How does a binder grip a surface that offers so little to hold? The site on 50S ribosomal protein L22 from Thermoproteaceae is largely helical and rich in alanine, with some larger hydrophobic side chains, a histidine and several arginines. A partner must cover shallow, greasy ground while accommodating those polar groups.

Target sequence: MPSPLVLHRLLAVRSLALRRGVWFRVRPAARALIDAVIIHLRRGGRVKSPALIDALKRAVEEALSLAAPLRVKAKALGYAIAAKLGITVDEERAIALGIQWINTPKRYRGEMLLTWTVAP

Starting design, a 66-residue minibinder: SSSEAVEKFILQGDKLAEQKEKAKEELKEAEESGGDKKKIKKLKKKIKILEKAIKKFNKIMSKMIQ

The two are predicted to dock like this:
Amino acid sequence: MPSPLVLHRLLAVRSLALRRGVWFRVRPAARALIDAVIIHLRRGGRVKSPALIDALKRAVEEALSLAAPLRVKAKALGYAIAAKLGITVDEERAIALGIQWINTPKRYRGEMLLTWTVAP
Amino acid sequence: SSSEAVEKFILQGDKLAEQKEKAKEELKEAEESGGDKKKIKKLKKKIKILEKAIKKFNKIMSKMIQ
Repeated sequence: MPSPLVLHRLLAVRSLALRRGVWFRVRPAARALIDAVIIHLRRGGRVKSPALIDALKRAVEEALSLAAPLRVKAKALGYAIAAKLGITVDEERAIALGIQWINTPKRYRGEMLLTWTVAP
Repeated sequence: SSSEAVEKFILQGDKLAEQKEKAKEELKEAEESGGDKKKIKKLKKKIKILEKAIKKFNKIMSKMIQ
């Protein structure tokens, strides 16, 4: 792909994550990679390594996943948590579990999850 | 392989950032509790070393991209 199109896309992803307040939740090395590639492309460079392209794609996917609408994010989290707990949930219960997990401070998440294993 | 090397490098960057944040939390706790001056000095030095390592990590990443 031409460098100007890739540069524009990376800037848009970064800007979206910043506007949604999630940029700094992206892994530090993933942020560093995105920023380093932006600088490189602005200087007229290209990313040639397939390994670096794959790492960049994963970093972009992480940023976009964090910026996803709350409902979509909550559903994905809810199903993942339910699987770890060994319980079966439908879509609406998955969304509810994910929202509750997001809104529960880290130190209380263990207690919150116990309520789901007893009365899912 | 080159994919394994890049992945290991990326992982090392995240470990450095994690180690720095952990050291900063320990320093904050030691300062707030009126902790041992020797421990506080060691933590500040550790953080400086980690900052230099992260700066070097970012330079290496820039070179790998070129």

All structures and outcomes here are computed, and none has been confirmed by experiment. Every swap is in the binder, and each candidate is built from and compared with the incumbent, the best design so far.

## Candidate 1

Q: What follows from valine 6 to proline together with phenylalanine 57 to arginine?

A: A predicted loss, with no dependable placement on the target. Val6 in the first helix lay against target Ala51, and Phe57 in the second against target Ala29. Proline could distort its helix, and arginine brings charge to a nonpolar contact, so either may be responsible.

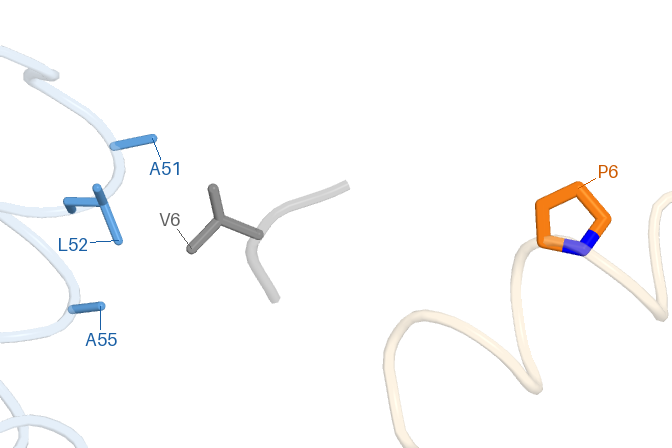
Valine 6 to proline, overlaid on the earlier pose near target Ala51, Leu52 and Ala55, with the old side chain gray, the new orange and the target blue. Only one of the repeated predictions is pictured each time, with dashes for its possible hydrogen bonds; only those that persist from model to model count as bonds in the text.

## Candidate 2

Q: How does aspartate 14 to glutamine fare?

A: It underperforms in silico, and its pose is uncertain. Asp14, in the first helix, forms a salt bridge with target Arg27, rests against target Ala29 and hydrogen bonds to that alanine's backbone. A longer, uncharged side chain probably cannot reproduce this arrangement.

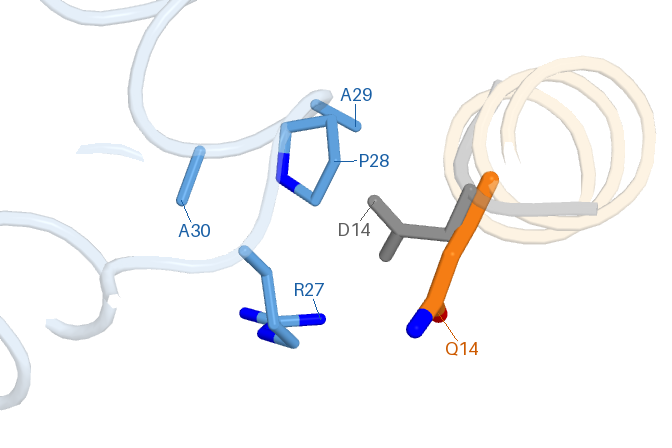
Aspartate 14 to glutamine, overlaid on the earlier pose near target Arg27 and Ala29.

## Candidate 3

Q: What about serine 3 to tyrosine with aspartate 14 to methionine?

A: The pair comes out behind in the prediction, without a reliable pose. Ser3, early in the first helix, only grazed target Ala51. Methionine lacks the polar chemistry of Asp14, though the bulky tyrosine may also contribute.

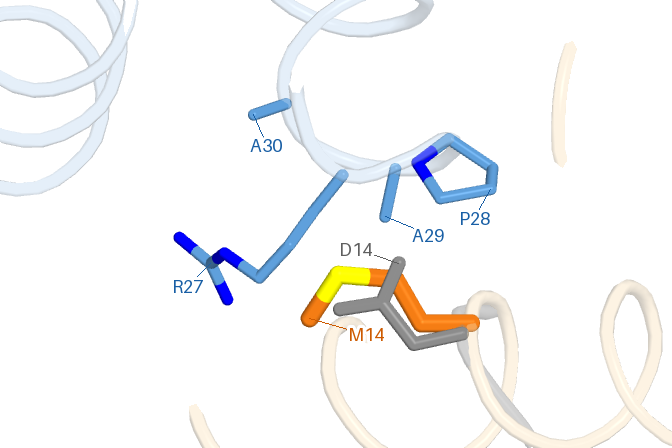
Aspartate 14 to methionine, overlaid on the earlier pose near target Arg27 and Ala29.

## Candidate 4

Q: What does glutamine 66 to lysine do?

A: It is predicted to be neutral. The terminal glutamine leans on target His40, which lysine merely brushes. That contact seems to matter little, and Gln66 stays.

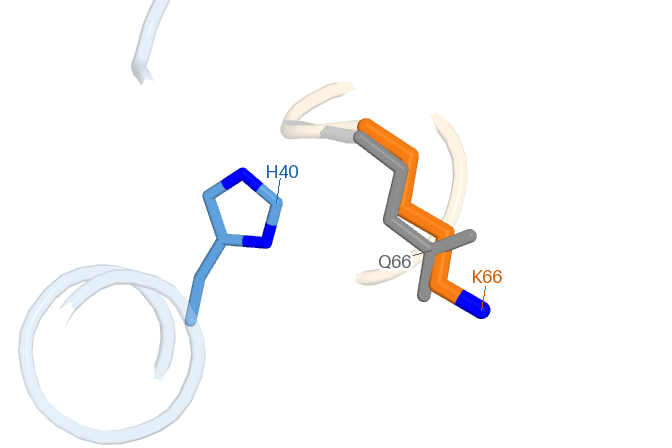
Glutamine 66 to lysine beside target His40.

## Candidate 5

Q: And methionine 61 to tryptophan?

A: Predicted affinity falls, and the binder has no convincing placement. Met61 reaches from the second helix to target Ala32 and Leu33. A rigid double ring is plausibly too large for that space.

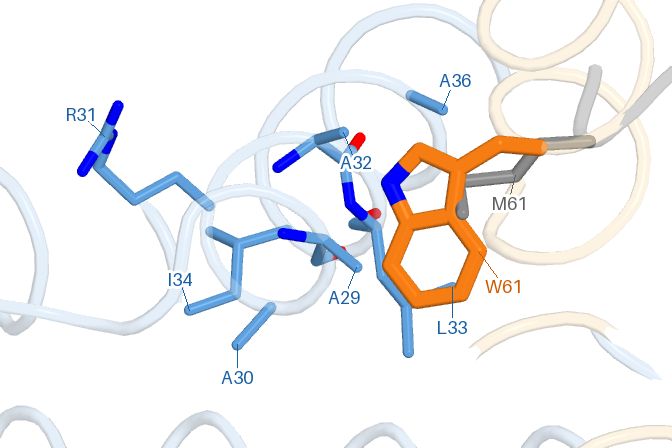
Methionine 61 to tryptophan, overlaid on the earlier pose near target Ala32, Leu33 and Ala36.

## Candidate 6

Q: Where does phenylalanine 57 to glutamate lead?

A: To a predicted loss and an unresolved pose. The ring covered target Ala29, whose methyl group offers a carboxylate nothing in exchange for shedding water. This position appears to need nonpolar surface.

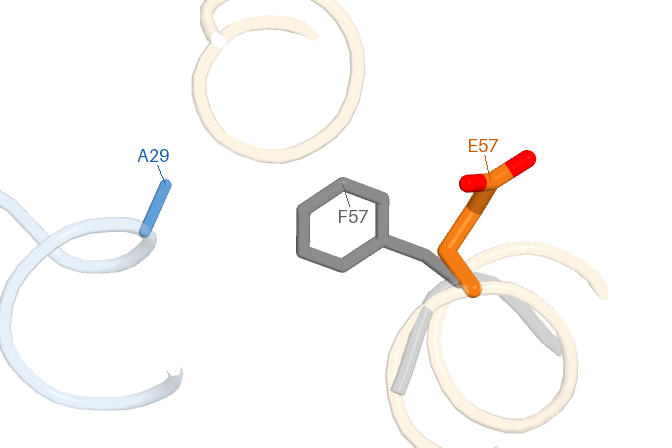
Phenylalanine 57 to glutamate, overlaid on the earlier pose near target Ala29.

## Candidate 7

Q: What is the effect of serine 3 to aspartate?

A: The swap is predicted to be deleterious, leaving the pose in doubt. Serine's faint contact with target Ala51 hardly explains this. Repulsion from nearby target Asp54 is one possibility.

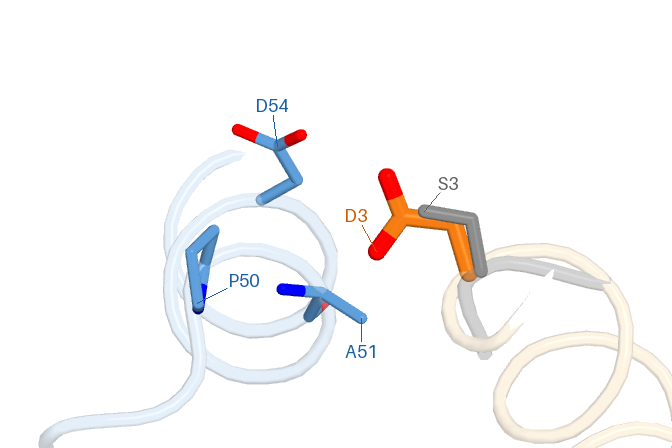
Serine 3 to aspartate, overlaid on the earlier pose near target Pro50, Ala51 and Asp54.

## Candidate 8

Q: How does aspartate 14 to asparagine compare?

A: It comes out behind in the prediction, with no trustworthy pose. Asparagine is about the same size but cannot form a salt bridge with target Arg27, and it replaces an accepting oxygen with a hydrogen bond donor. The carboxylate itself seems to matter.

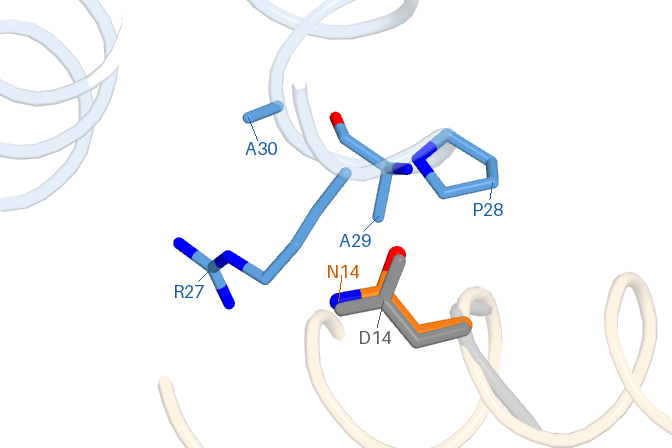
Aspartate 14 to asparagine, overlaid on the earlier pose near target Arg27 and Ala29.

## Candidate 9

Q: What comes of asparagine 58 to valine?

A: The candidate underperforms in silico and cannot be placed with confidence. Asn58, in the second helix, only skims target Ala32, so contacts say little. Valine's poor fit to helices might play a part.

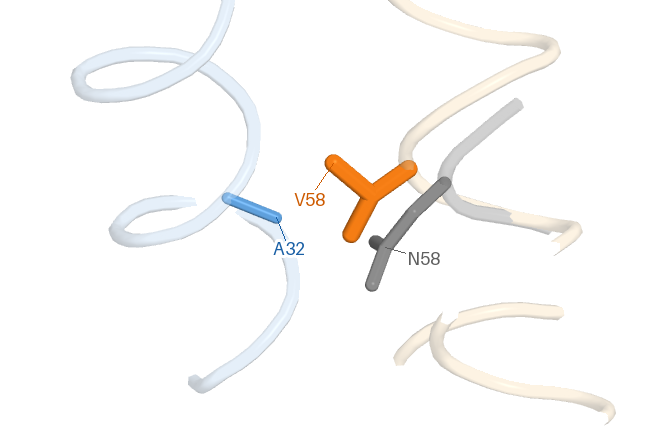
Asparagine 58 to valine near target Ala32.

## Candidate 10

Q: What about phenylalanine 57 to tryptophan?

A: A large predicted gain. Trp57 keeps the contact with target Ala29 and extends over target Ala32, which binder Met61 no longer covers. Alanines leave room above a helix, and a broad ring probably fills it well. This design becomes the incumbent.

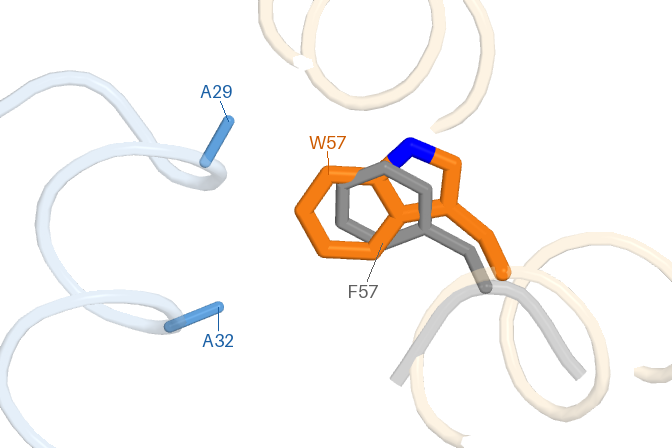
Phenylalanine 57 to tryptophan beside target Ala29 and Ala32.

## Candidate 11

Q: How do serine 3 to glutamate and valine 6 to alanine fare together?

A: Predicted affinity falls sharply, and no reliable pose emerges. Both original residues faced target Ala51, valine more closely. Trimming Val6 removes hydrophobic surface, while glutamate echoes the earlier acid at position 3. Their shares cannot be separated.

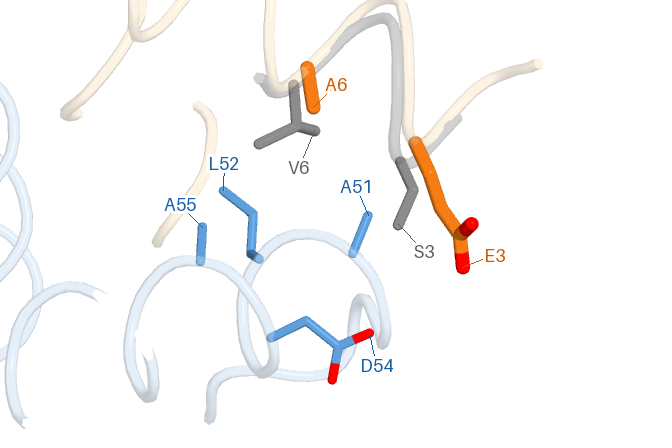
Valine 6 to alanine and serine 3 to glutamate, overlaid on the earlier pose near target Ala51, Leu52 and Asp54.

## Candidate 12

Q: What happens with serine 2 to aspartate plus methionine 64 to arginine?

A: The prediction is essentially level. In the opening loop, Asp2 grazes target Ser49 as well as the Ala51 that serine brushed. In the second helix, Arg64 only skims target Leu52, where methionine sat snugly. Both positions may be tolerant, or the effects may cancel. Neither swap is kept.

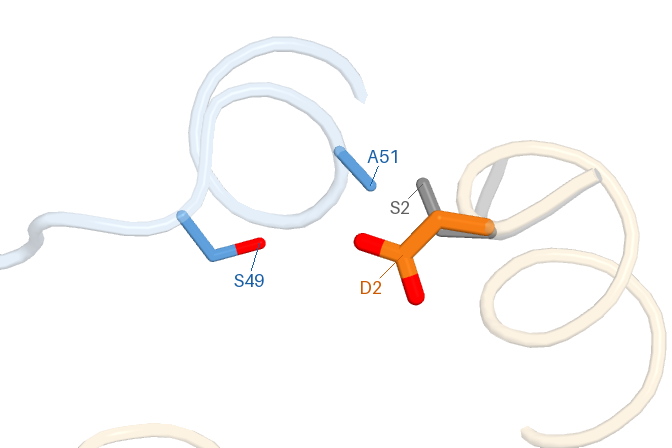
Serine 2 to aspartate beside target Ser49 and Ala51.

## Candidate 13

Q: And serine 1 to proline with glutamate 7 to lysine?

A: The pair outperforms the incumbent in silico. Neither original residue touched the target steadily. Pro1 now brushes target Ser49 and Ala51, and binder Val6 gains target Leu52. Yet Lys7, in the first helix, sits near the like charge of target Arg58, and binder Asp14 loses its salt bridge.

These mixed contacts do not explain the gain, though the helix may have shifted. Both swaps carry forward, with neither credited alone.

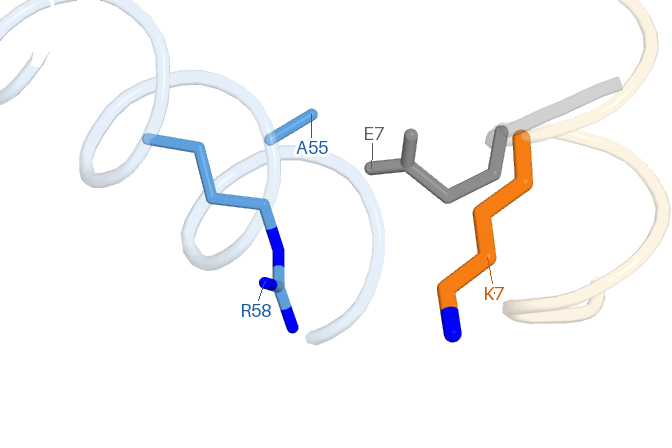
Glutamate 7 to lysine near target Ala55 and Arg58.

## Candidate 14

Q: What does methionine 61 to leucine bring?

A: Predicted affinity rises. In the incumbent, methionine rests on target Leu33, whereas leucine also covers target Ala32 and Ala36. A compact, branched side chain seems to fit where tryptophan did not. Leu61 is kept.

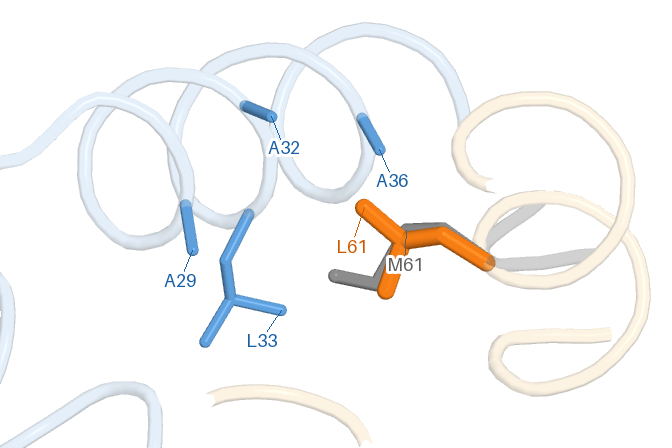
Methionine 61 to leucine beside target Ala32, Leu33 and Ala36.

## Candidate 15

Q: What follows from leucine 11 to asparagine?

A: No appreciable predicted change. Neither side chain at this first-helix position makes lasting contact with the target, which probably explains the indifference. Leu11 remains.

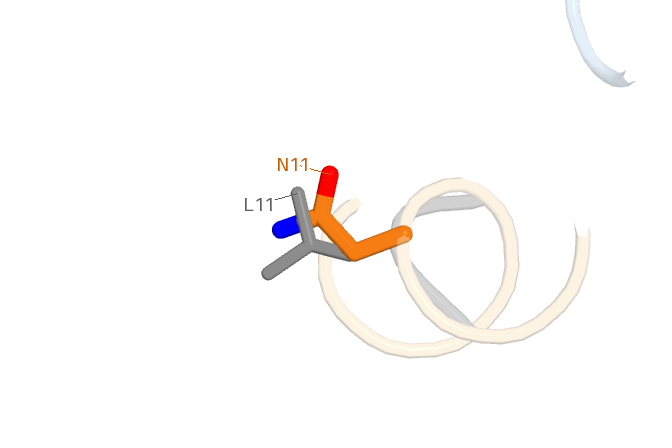
Leucine 11 to asparagine, with no target residue close enough to draw.

## Candidate 16

Q: How do isoleucine 10 to methionine and isoleucine 65 to histidine compare?

A: Together they come out behind in the prediction. Met10, in the first helix, settles against target Ala29 and Leu33, which isoleucine only brushed. His65, late in the second helix, keeps target Ala36 and His40, reaches target Leu52 and makes a backbone hydrogen bond to His40, but gives up target Val37. A polar ring may suit this greasy patch poorly, although neither swap is isolated.

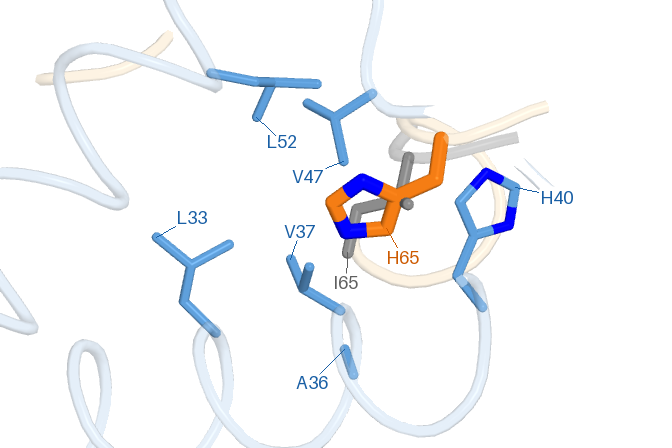
Isoleucine 65 to histidine among target Ala36, Val37, His40 and Leu52.

## Candidate 17

Q: What about isoleucine 10 to leucine?

A: It is predicted to be beneficial. Leucine exchanges glancing contacts with target Ala29 and Leu33 for a firm one with Ala29. Methionine also reached that alanine, so shape or leucine's ease in helices may contribute too. Leu10 joins the incumbent.

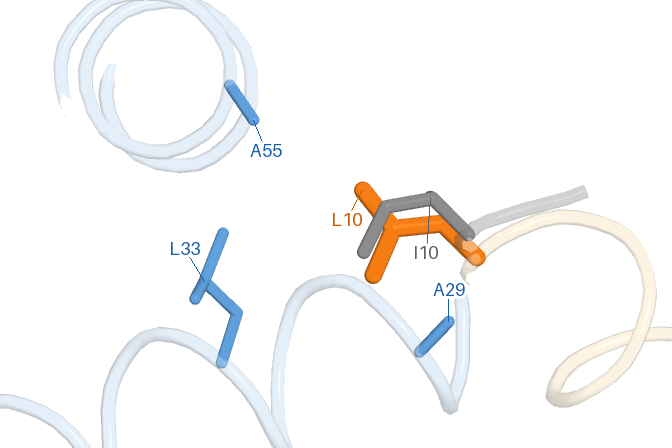
Isoleucine 10 to leucine near target Ala29 and Leu33.

## Candidate 18

Q: What is the effect of isoleucine 65 to valine?

A: The prediction is about even. Valine preserves the contacts with target Ala36, Val37 and His40, so the extra carbon seems dispensable. Ile65 stays.

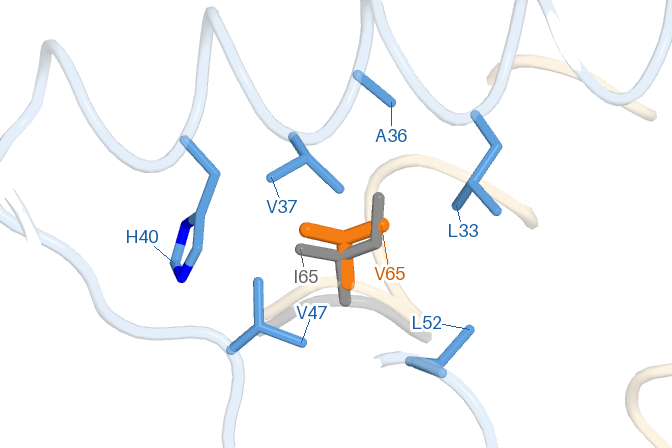
Isoleucine 65 to valine beside target Ala36, Val37 and His40.

## What this target wants

Candidate 17 is the best design overall, far ahead of the start in the prediction and with a confidently modelled interface. It carries Pro1, Lys7, Leu10, Trp57 and Leu61.

Final sequence: PSSEAVKKFLLQGDKLAEQKEKAKEELKEAEESGGDKKKIKKLKKKIKILEKAIKKWNKILSKMIQ

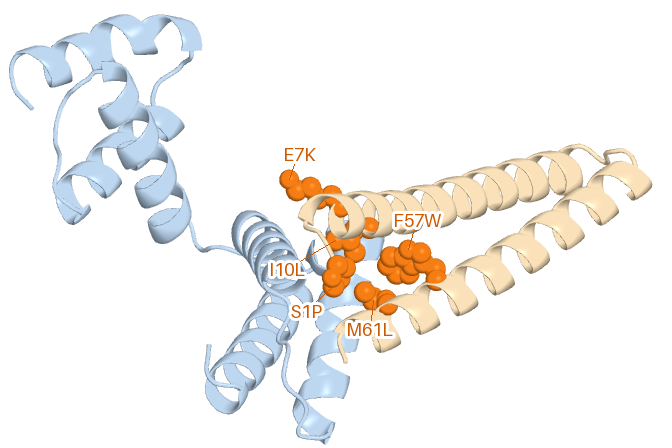
The final complex, with the target pale blue, the binder pale orange and the side chains that differ from the start as orange spheres.

The predictions favor hydrophobic side chains sized to their places. From the second helix, a broad aromatic at 57 covers target Ala29 and Ala32, leucine at 61 spans target Ala32, Leu33 and Ala36, and isoleucine or valine at 65 meets target Ala36, Val37 and His40. From the first, Leu10 rests on target Ala29, Val6 on target Ala51 and Leu52, and Ala17, never varied, on target Pro28.

The favored polar anchor is binder Asp14, which in the final model again pairs with target Arg27 and hydrogen bonds to the backbone of target Ala29. Pro1 and Lys7 are supported only as a pair, while binder positions 11 and 66, and perhaps 2 and 64, look more forgiving.

The predictions argue against replacing Asp14, or placing charge at 57, tryptophan at 61, valine at 58 or an acid at 3. Disturbing Val6 and putting histidine at 65 are also suspect, though seen only alongside other swaps.